Designing a minibinder against a chemoreceptor zinc-binding domain

This site asks a binder to cover an exposed leucine and cysteine in a loop while accommodating the mixed charges, many of them lysines and arginines, on neighboring helices. The target was a chemoreceptor zinc-binding domain-containing protein from Gammaproteobacteria. All structures and outcomes here are computed predictions, with no laboratory measurement behind them.

Target sequence: MTIIKEIDAAVGAHGAWKQKLRNAINTGECESTPERVKQDNNCSFGKWLHYRIEEQYKASPYYEEVVSLHAAFHREAGSILALALNGDVEAASEKMKLCSEFSSLSASLTAKMREWQEFLQSEMKKQA

Starting binder, 63 residues in two helices: QEEEERLESDINFFYNFRQDFQDMLEEFREKRESGELSEEFIRAFIKFLGFYFREMAYRLRRR

Predicted structure:
């Protein structure tokens, strides 16, 4: 899968986390554990970022910022999941509101992923 | 196959957007009723809408 497709899939996957966490709050259940979700190397994009991405892309400031935002996003998502599974519905819900760290990380991560993708697409057109 | 994957992605985006927007409106209503509607909240609300509009623009351009 190309780097463009990897980033596109990642945006979709990470954009869905708000609904996943909402469902966990509503049901008290989730297939994943807070410990696994807090780790930035268990999701498909995280495995690619750390283990399969071509070395040439790791020198980019985009790579550094996406890795950082992605790790912070997962830590926050896992913390919310832990609250949800522990039955602390009010605290979990509060951490998902618009002024929350989760909402800020979600928007920042996705924006940086799209900026990286756009930069890469621009560079590929120069080579054509 | 690629066209089907793109369509499915856009459909999922629309459903996520609809749910998130409903949640945002409910939060707005709650803040208004409690008297806690602040400039910080309004800025966050507008910022999140901007995120969704930029993502919609991306999906239109990639066609």
């Amino acid at each position: 899968m190309t780097i463009i497709k990897e980033i596109d899939a990642a945006v979709g996957a990470h954009g869905a986390w708000k609904q996943k966490l909402r469902n966990a709050i509503n049901t008290g259940e989730c297939e994943s554990t807070p410990e696994r979700v807090k780790q930035d190397n268990n999701c498909s994009f995280g495995k690619w970022l750390h283990y399969r991405i071509e070395e040439q892309y790791k020198a980019s400031p985009y790579y550094e910022e996406v890795v950082s935002l992605h790790a912070a996003f997962h830590r926050e998502a896992g913390s919310i999941l832990a609250l949800a599974l522990n039955g602390d519905v009010e605290a979990a819900s509060e951490k998902m509101k618009l002024c929350s760290e989760f909402s800020s990380l979600s928007a920042s991560l996705t924006a940086k992923m799209r900026e990286w993708q756009e930069f890469l697409q621009s560079e590929m057109k120069k080579q054509a | 196959q690629e066209e089907e994957e793109r369509l499915e992605s856009d459909i999922n985006f629309f459903y996520n957007f609809r749910q998130d927007f409903q949640d945002m409106l409910e939060e707005f209503r709650e803040k208004r009723e409690s008297g806690e509607l602040s400039e910080e909240f309004i800025r966050a609300f507008i910022k999140f809408l901007g995120f969704y509009f930029r993502e919609m623009a991306y999906r239109l351009r990639r066609r």

At the start, binder M24, F41, A44, F45 and F48 gathered around target L98, while binder E55, Y58 and R62 met the charged patch at target D8 and R114. Each round altered the parent, meaning the best design so far, and its changes were carried forward only if the variant ranked higher.

Round 1 made D20R and E27V. Binder D20 had grazed target K18, while E27 had rested on target K97 and L98, hydrogen bonding to the L98 backbone. The calculation strongly disfavored the pair, and no reliable pose emerged. Arginine near a lysine could be repulsive, and a valine side chain cannot hydrogen bond, so either may have been responsible.

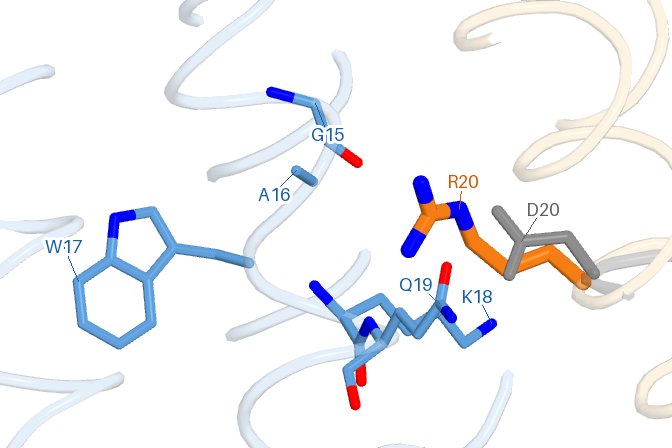
D20R is laid onto the parent's pose near target G15, K18 and Q19, with the old side chain gray, the new one orange and target residues blue. Only one of the repeated predictions is pictured each time, with dashes for its possible hydrogen bonds; the discussion ignores those that don't recur across predictions.

Round 2 combined E55L, Y58T and R59K. Binder E55 had formed a salt bridge with target R114, R59 had sat near that same positive charge, and Y58 had hydrogen bonded to target D8, R114 and Q117. The variant ranked lower and could not be placed with confidence. It probably gave up polar attractions while lysine preserved the repulsion.

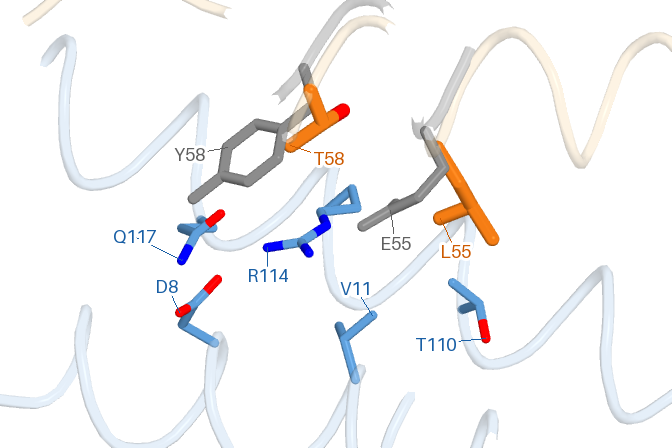
Y58T and E55L are overlaid on the parent's pose beside target D8, T110, R114 and Q117.

In round 3 came D20Q, E30I and F41L. Binder D20 had lain beside target K18, E30 had paired with target K97, and F41 had covered target L98 and C99. Predicted affinity fell sharply. With the pose uncertain, the cost of removing two acids could not be separated from that of losing the ring.

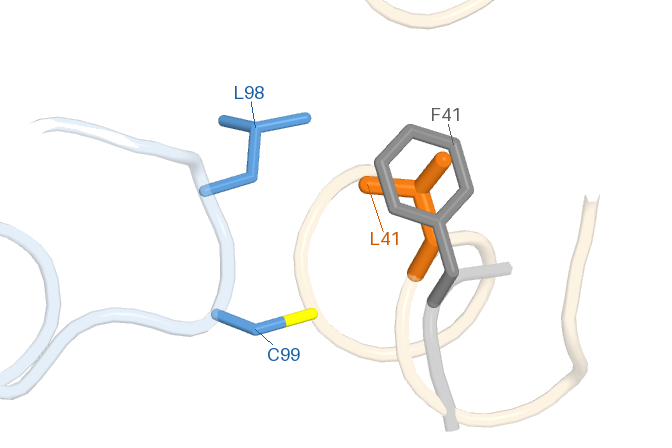
F41L is shown with target L98 and C99.

Round 4 introduced S9D and F48M. Binder S9 had lacked a steady partner, and F48 had leaned on target L98. This design ranked higher and became the parent. D9 only brushed target G12, but M48 reached both L98 and S103. Binder D20 also gained packing and a salt bridge with target K18, and E55 met target T110. Flexible methionine may have let the helices settle more closely, though neither change was tested alone.

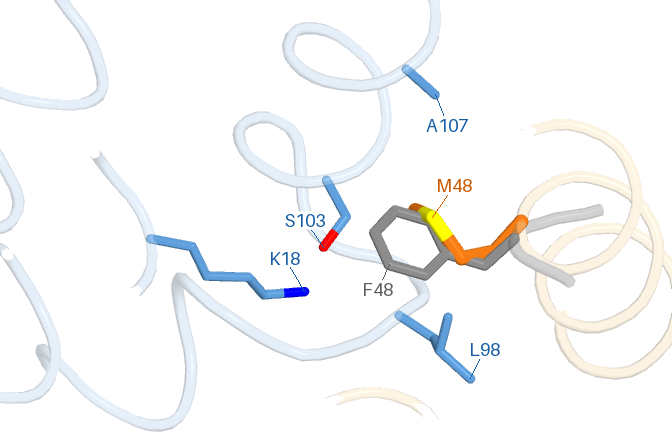
F48M is shown among target K18, L98, S103 and A107.

Round 5 tried N16P and F41Y. Binder N16 had skimmed target G15 and Q19, and F41 still lay on target L98 and C99. The changes were predicted to destabilize the complex greatly, leaving no dependable pose. Proline may have disrupted the first helix, and the tyrosine hydroxyl may have been awkward against a nonpolar patch.

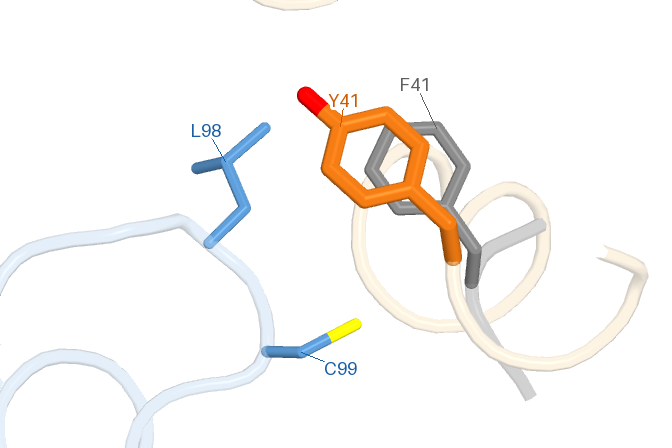
F41Y appears beside target L98 and C99.

Round 6 paired D9E with Y58N. Binder D9 had lightly touched target G12, while Y58 had packed against target R114 and Q117 besides making its hydrogen bonds. Predicted affinity fell. E9 had no steady contact, and N58 retained only packing on R114. A short polar amide probably replaced neither the reach nor the nonpolar surface of tyrosine.

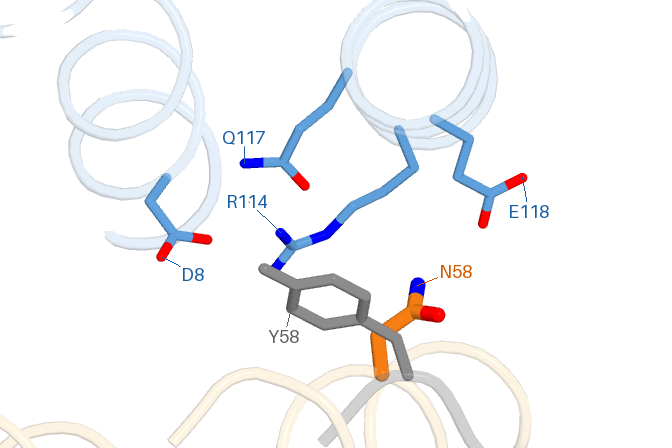
Y58N is drawn with target D8, R114, Q117 and E118.

The changes in round 7 were R59Q and R62F. Both binder arginines had been near target R114, and R62 had also formed a salt bridge with target D8. The calculation disfavored the variant. Neither new residue found a steady partner. Binder Y58 traded its hydrogen bond to target D8 for one to E118, and binder E2 lost its bridge to target K5. The lost attractions apparently outweighed any relief from repulsion.

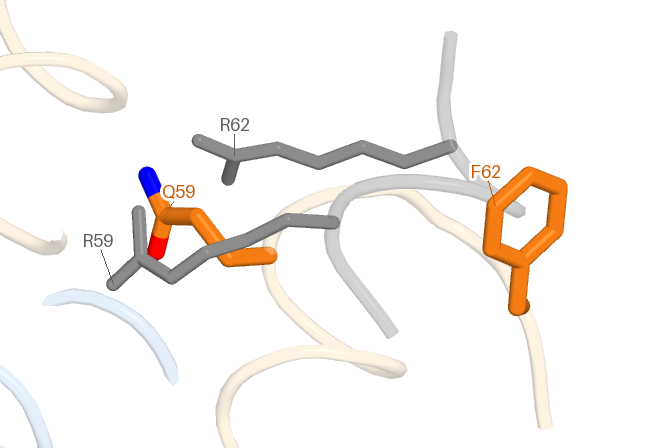
R62F and R59Q are shown with the old binder laid onto the new pose and no target residue near enough to draw.

Round 8 made E27T and F51Y. Binder E27 had held the target loop at K97 and L98, and F51 had rested on target A107 and T110. The design ranked far lower, with no trustworthy pose. Threonine was perhaps too short to reach the loop backbone, although the added hydroxyl at 51 could also have mattered.

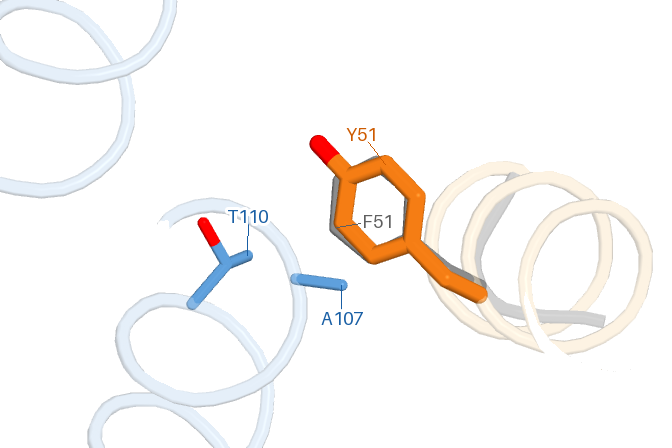
F51Y is shown near target A107 and T110.

Round 9 combined Q19G with F41L. Binder Q19 had just reached target R22, and F41 had covered target L98 and C99. The result ranked below the parent. L41 kept both partners and G19 grazed the target's own Q19, but binder M48 left target S103 and E55 left target T110. Glycine may have loosened the helix, or the smaller leucine shifted its seating.

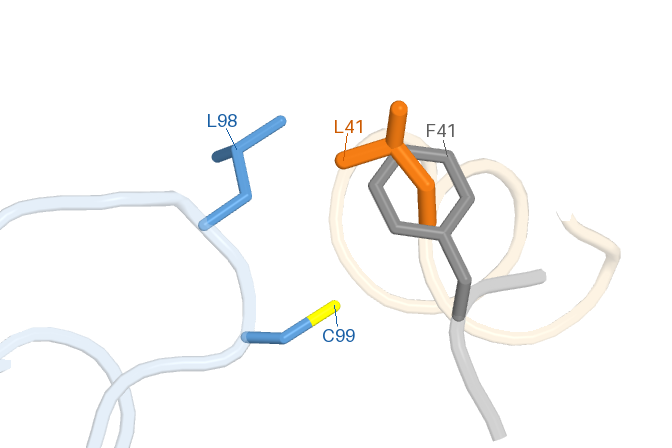
F41L is drawn against target L98 and C99.

Round 10 brought D20L, E27L and F45W. Binder D20 had bridged target K18 and R22, E27 had bonded to the target L98 backbone, and F45 had packed against that leucine. Predicted affinity dropped steeply, and the binder's placement became uncertain. Leucines could make none of those polar interactions, and tryptophan may have crowded the cluster.

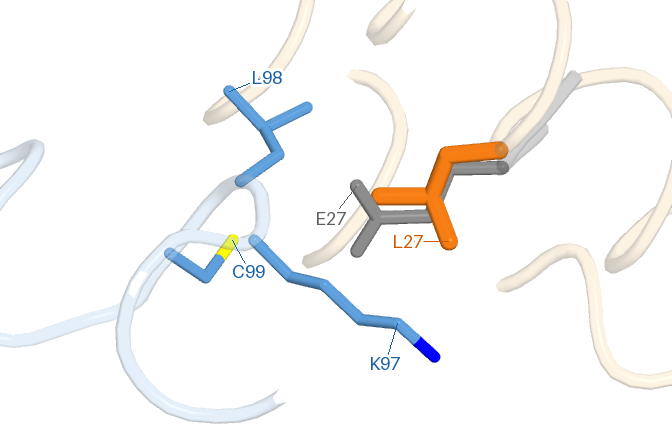
E27L appears with target K97, L98 and C99.

Round 11 tested E27I and F51H, where binder E27 had met target K97 and L98, and F51 had met target A107 and T110. The pair was heavily disfavored by the calculation and gave no convincing pose. Loss of the hydrogen bond to the loop was again a likely cause, with the share due to histidine unknown.

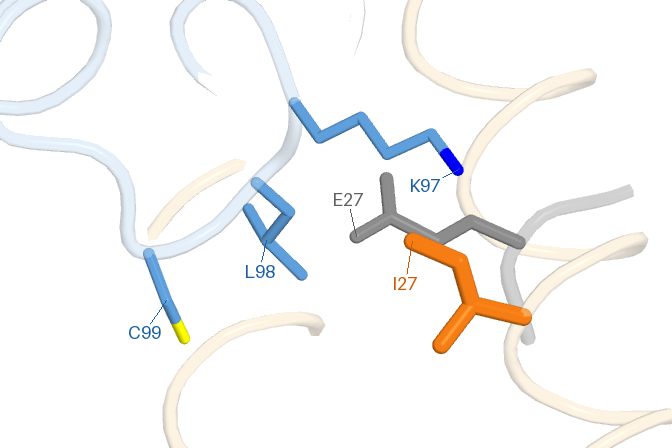
E27I is shown beside target K97, L98 and C99.

In round 12 the changes were Y58V and R63Q. Binder Y58 had bonded to target D8, R114 and Q117, while the terminal R63 had no steady contact. The ranking was essentially unchanged, so the parent stayed. V58 packed only on R114, Q63 remained free, and binder Q19 settled against target R22. The tyrosine's hydrogen bonds thus seemed dispensable, at least when a nonpolar side chain remained against the arginine.

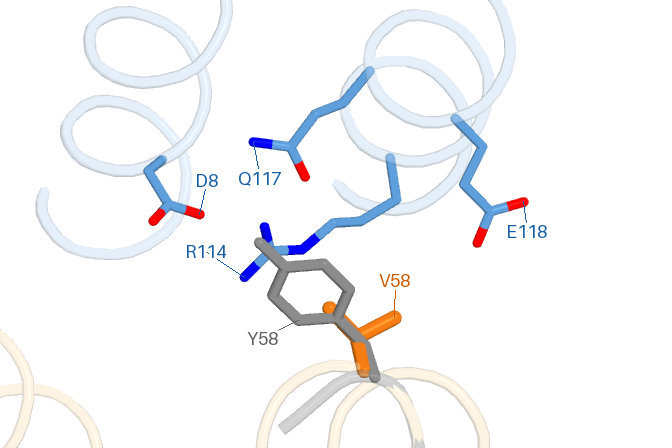
Y58V is shown with target D8, R114, Q117 and E118.

Round 13 made K47Q and F51V. Binder K47 had no lasting contact, and F51 had lain on target A107 and T110. Predicted affinity rose, and both changes were kept. V51 retained the ring's two partners, Q47 joined it on A107, and binder E55 added packing against target R114. A compact side chain may suit this helical face, though the new glutamine contact could equally explain the gain.

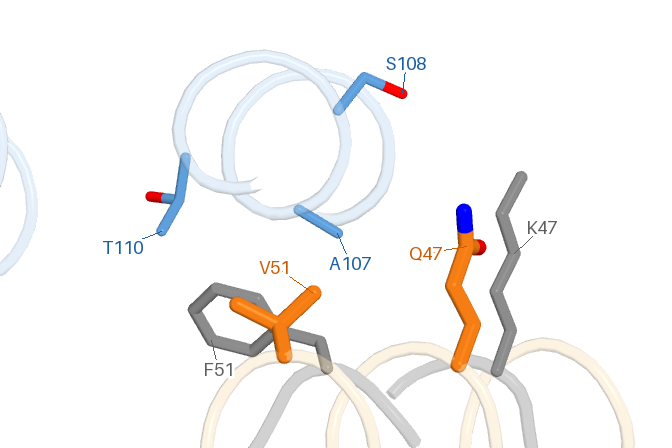
F51V and K47Q are drawn with target A107, S108 and T110.

Round 14 combined E2V, Q19M and E27P. Binder E2 had paired with target K5, binder Q19 had brushed target Q19, and E27 had held target K97 and L98. The variant ranked far below the parent. V2 and P27 made no steady contacts, and binder M48 lost target S103. New contacts from M19 to target R22 and from binder R54 to target E118 did not compensate, plausibly because proline both removed the loop hydrogen bond and strained the helix.

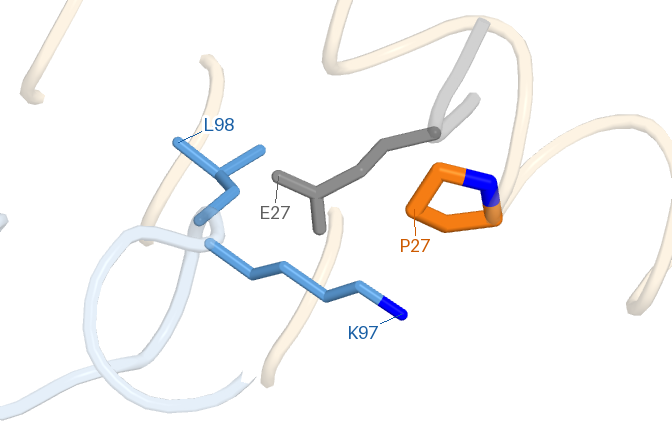
E27P appears near target K97 and L98.

Round 15 introduced Y15Q, E27Q and Y58I. Binder Y15 had no steady partner, E27 had gripped target K97 and L98, and Y58 had packed on target D8, R114 and Q117, hydrogen bonding to D8. The calculation favored this design, which became the parent. Q15 stayed free, while Q27 kept the K97 packing and the L98 backbone hydrogen bond, suggesting that length and hydrogen bonding mattered more than charge. I58 lay on target R114, binder R54 bridged to target E118, and E55 reached target V11. No single change could be credited.

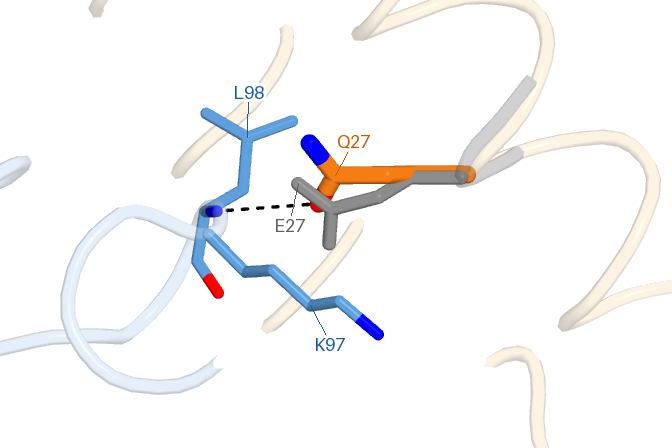
E27Q is shown with target K97 and L98.

Round 16 tried M24I and R59Y. Binder M24 had rested on target L98, and R59 had sat near target R114. These changes were predicted to destabilize the complex. I24 still touched L98, and Y59 found no steady partner. Hydrogen bonds appeared from binder Q19 and Y52 to target Q19 and K18, respectively, but binder D20 lost its packing and salt bridge with K18. That loss may have been decisive, though the local contacts did not explain it.

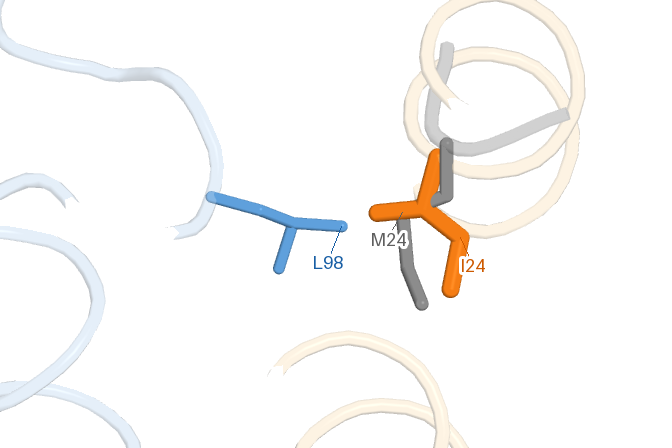
M24I is drawn beside target L98.

Round 17 made D20S and Q27A. Binder D20 had bridged target K18 and R22, and Q27 had held target K97 and the L98 backbone. Predicted affinity fell a long way. S20 managed only a hydrogen bond to K18, and A27 had no steady contact. Binder M24, E40 and R62 also lost their contacts with target L98, C99 and D8, respectively, suggesting that the replaced residues had helped seat the whole binder.

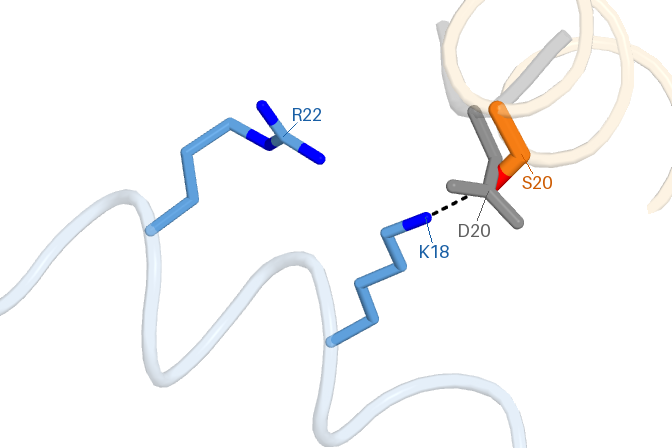
D20S is shown with target K18 and R22.

The best design was that of round 15, carrying S9D, Y15Q, E27Q, K47Q, F48M, F51V and Y58I. It ranked far higher than the start, and its interface was predicted with confidence.

Final sequence: QEEEERLEDDINFFQNFRQDFQDMLEQFREKRESGELSEEFIRAFIQMLGVYFREMAIRLRRR

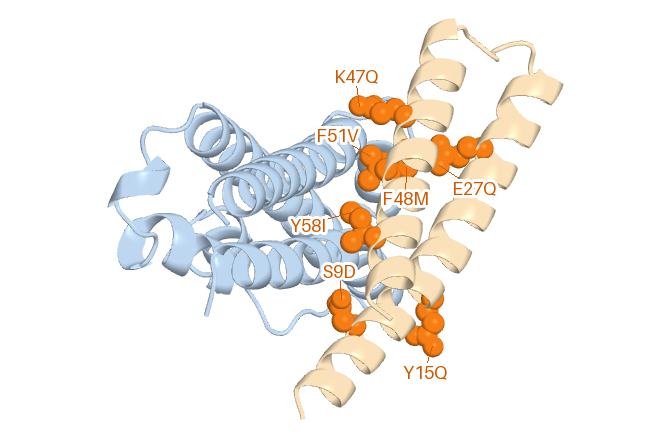
The whole final complex has the target pale blue and the binder pale orange, with side chains that differ from the start as orange spheres.

The predictions favored a binder that surrounds target L98 and C99 with nonpolar side chains, here M24, F41, A44 and F45, and reaches the loop backbone with glutamine or glutamate at 27. Every variant with anything else at 27 ranked far lower, although each carried other changes. They also favored aspartate at binder position 20, facing target K18 and R22, in a design whose D23 also paired with R22 and whose E2 paired with target K5.

Along the second helix, the favored combination put Q47, a flexible M48 and a compact V51 against target S103, A107 and T110, with nonpolar I58 on target R114. Binder R54, E55 and R62 supplied opposite charges for target E118, R114 and D8, respectively. The predictions argued against trading salt bridges for hydrophobic bulk, putting proline or glycine in the first helix, or replacing F41, with the caution that each of these was seen only alongside other changes.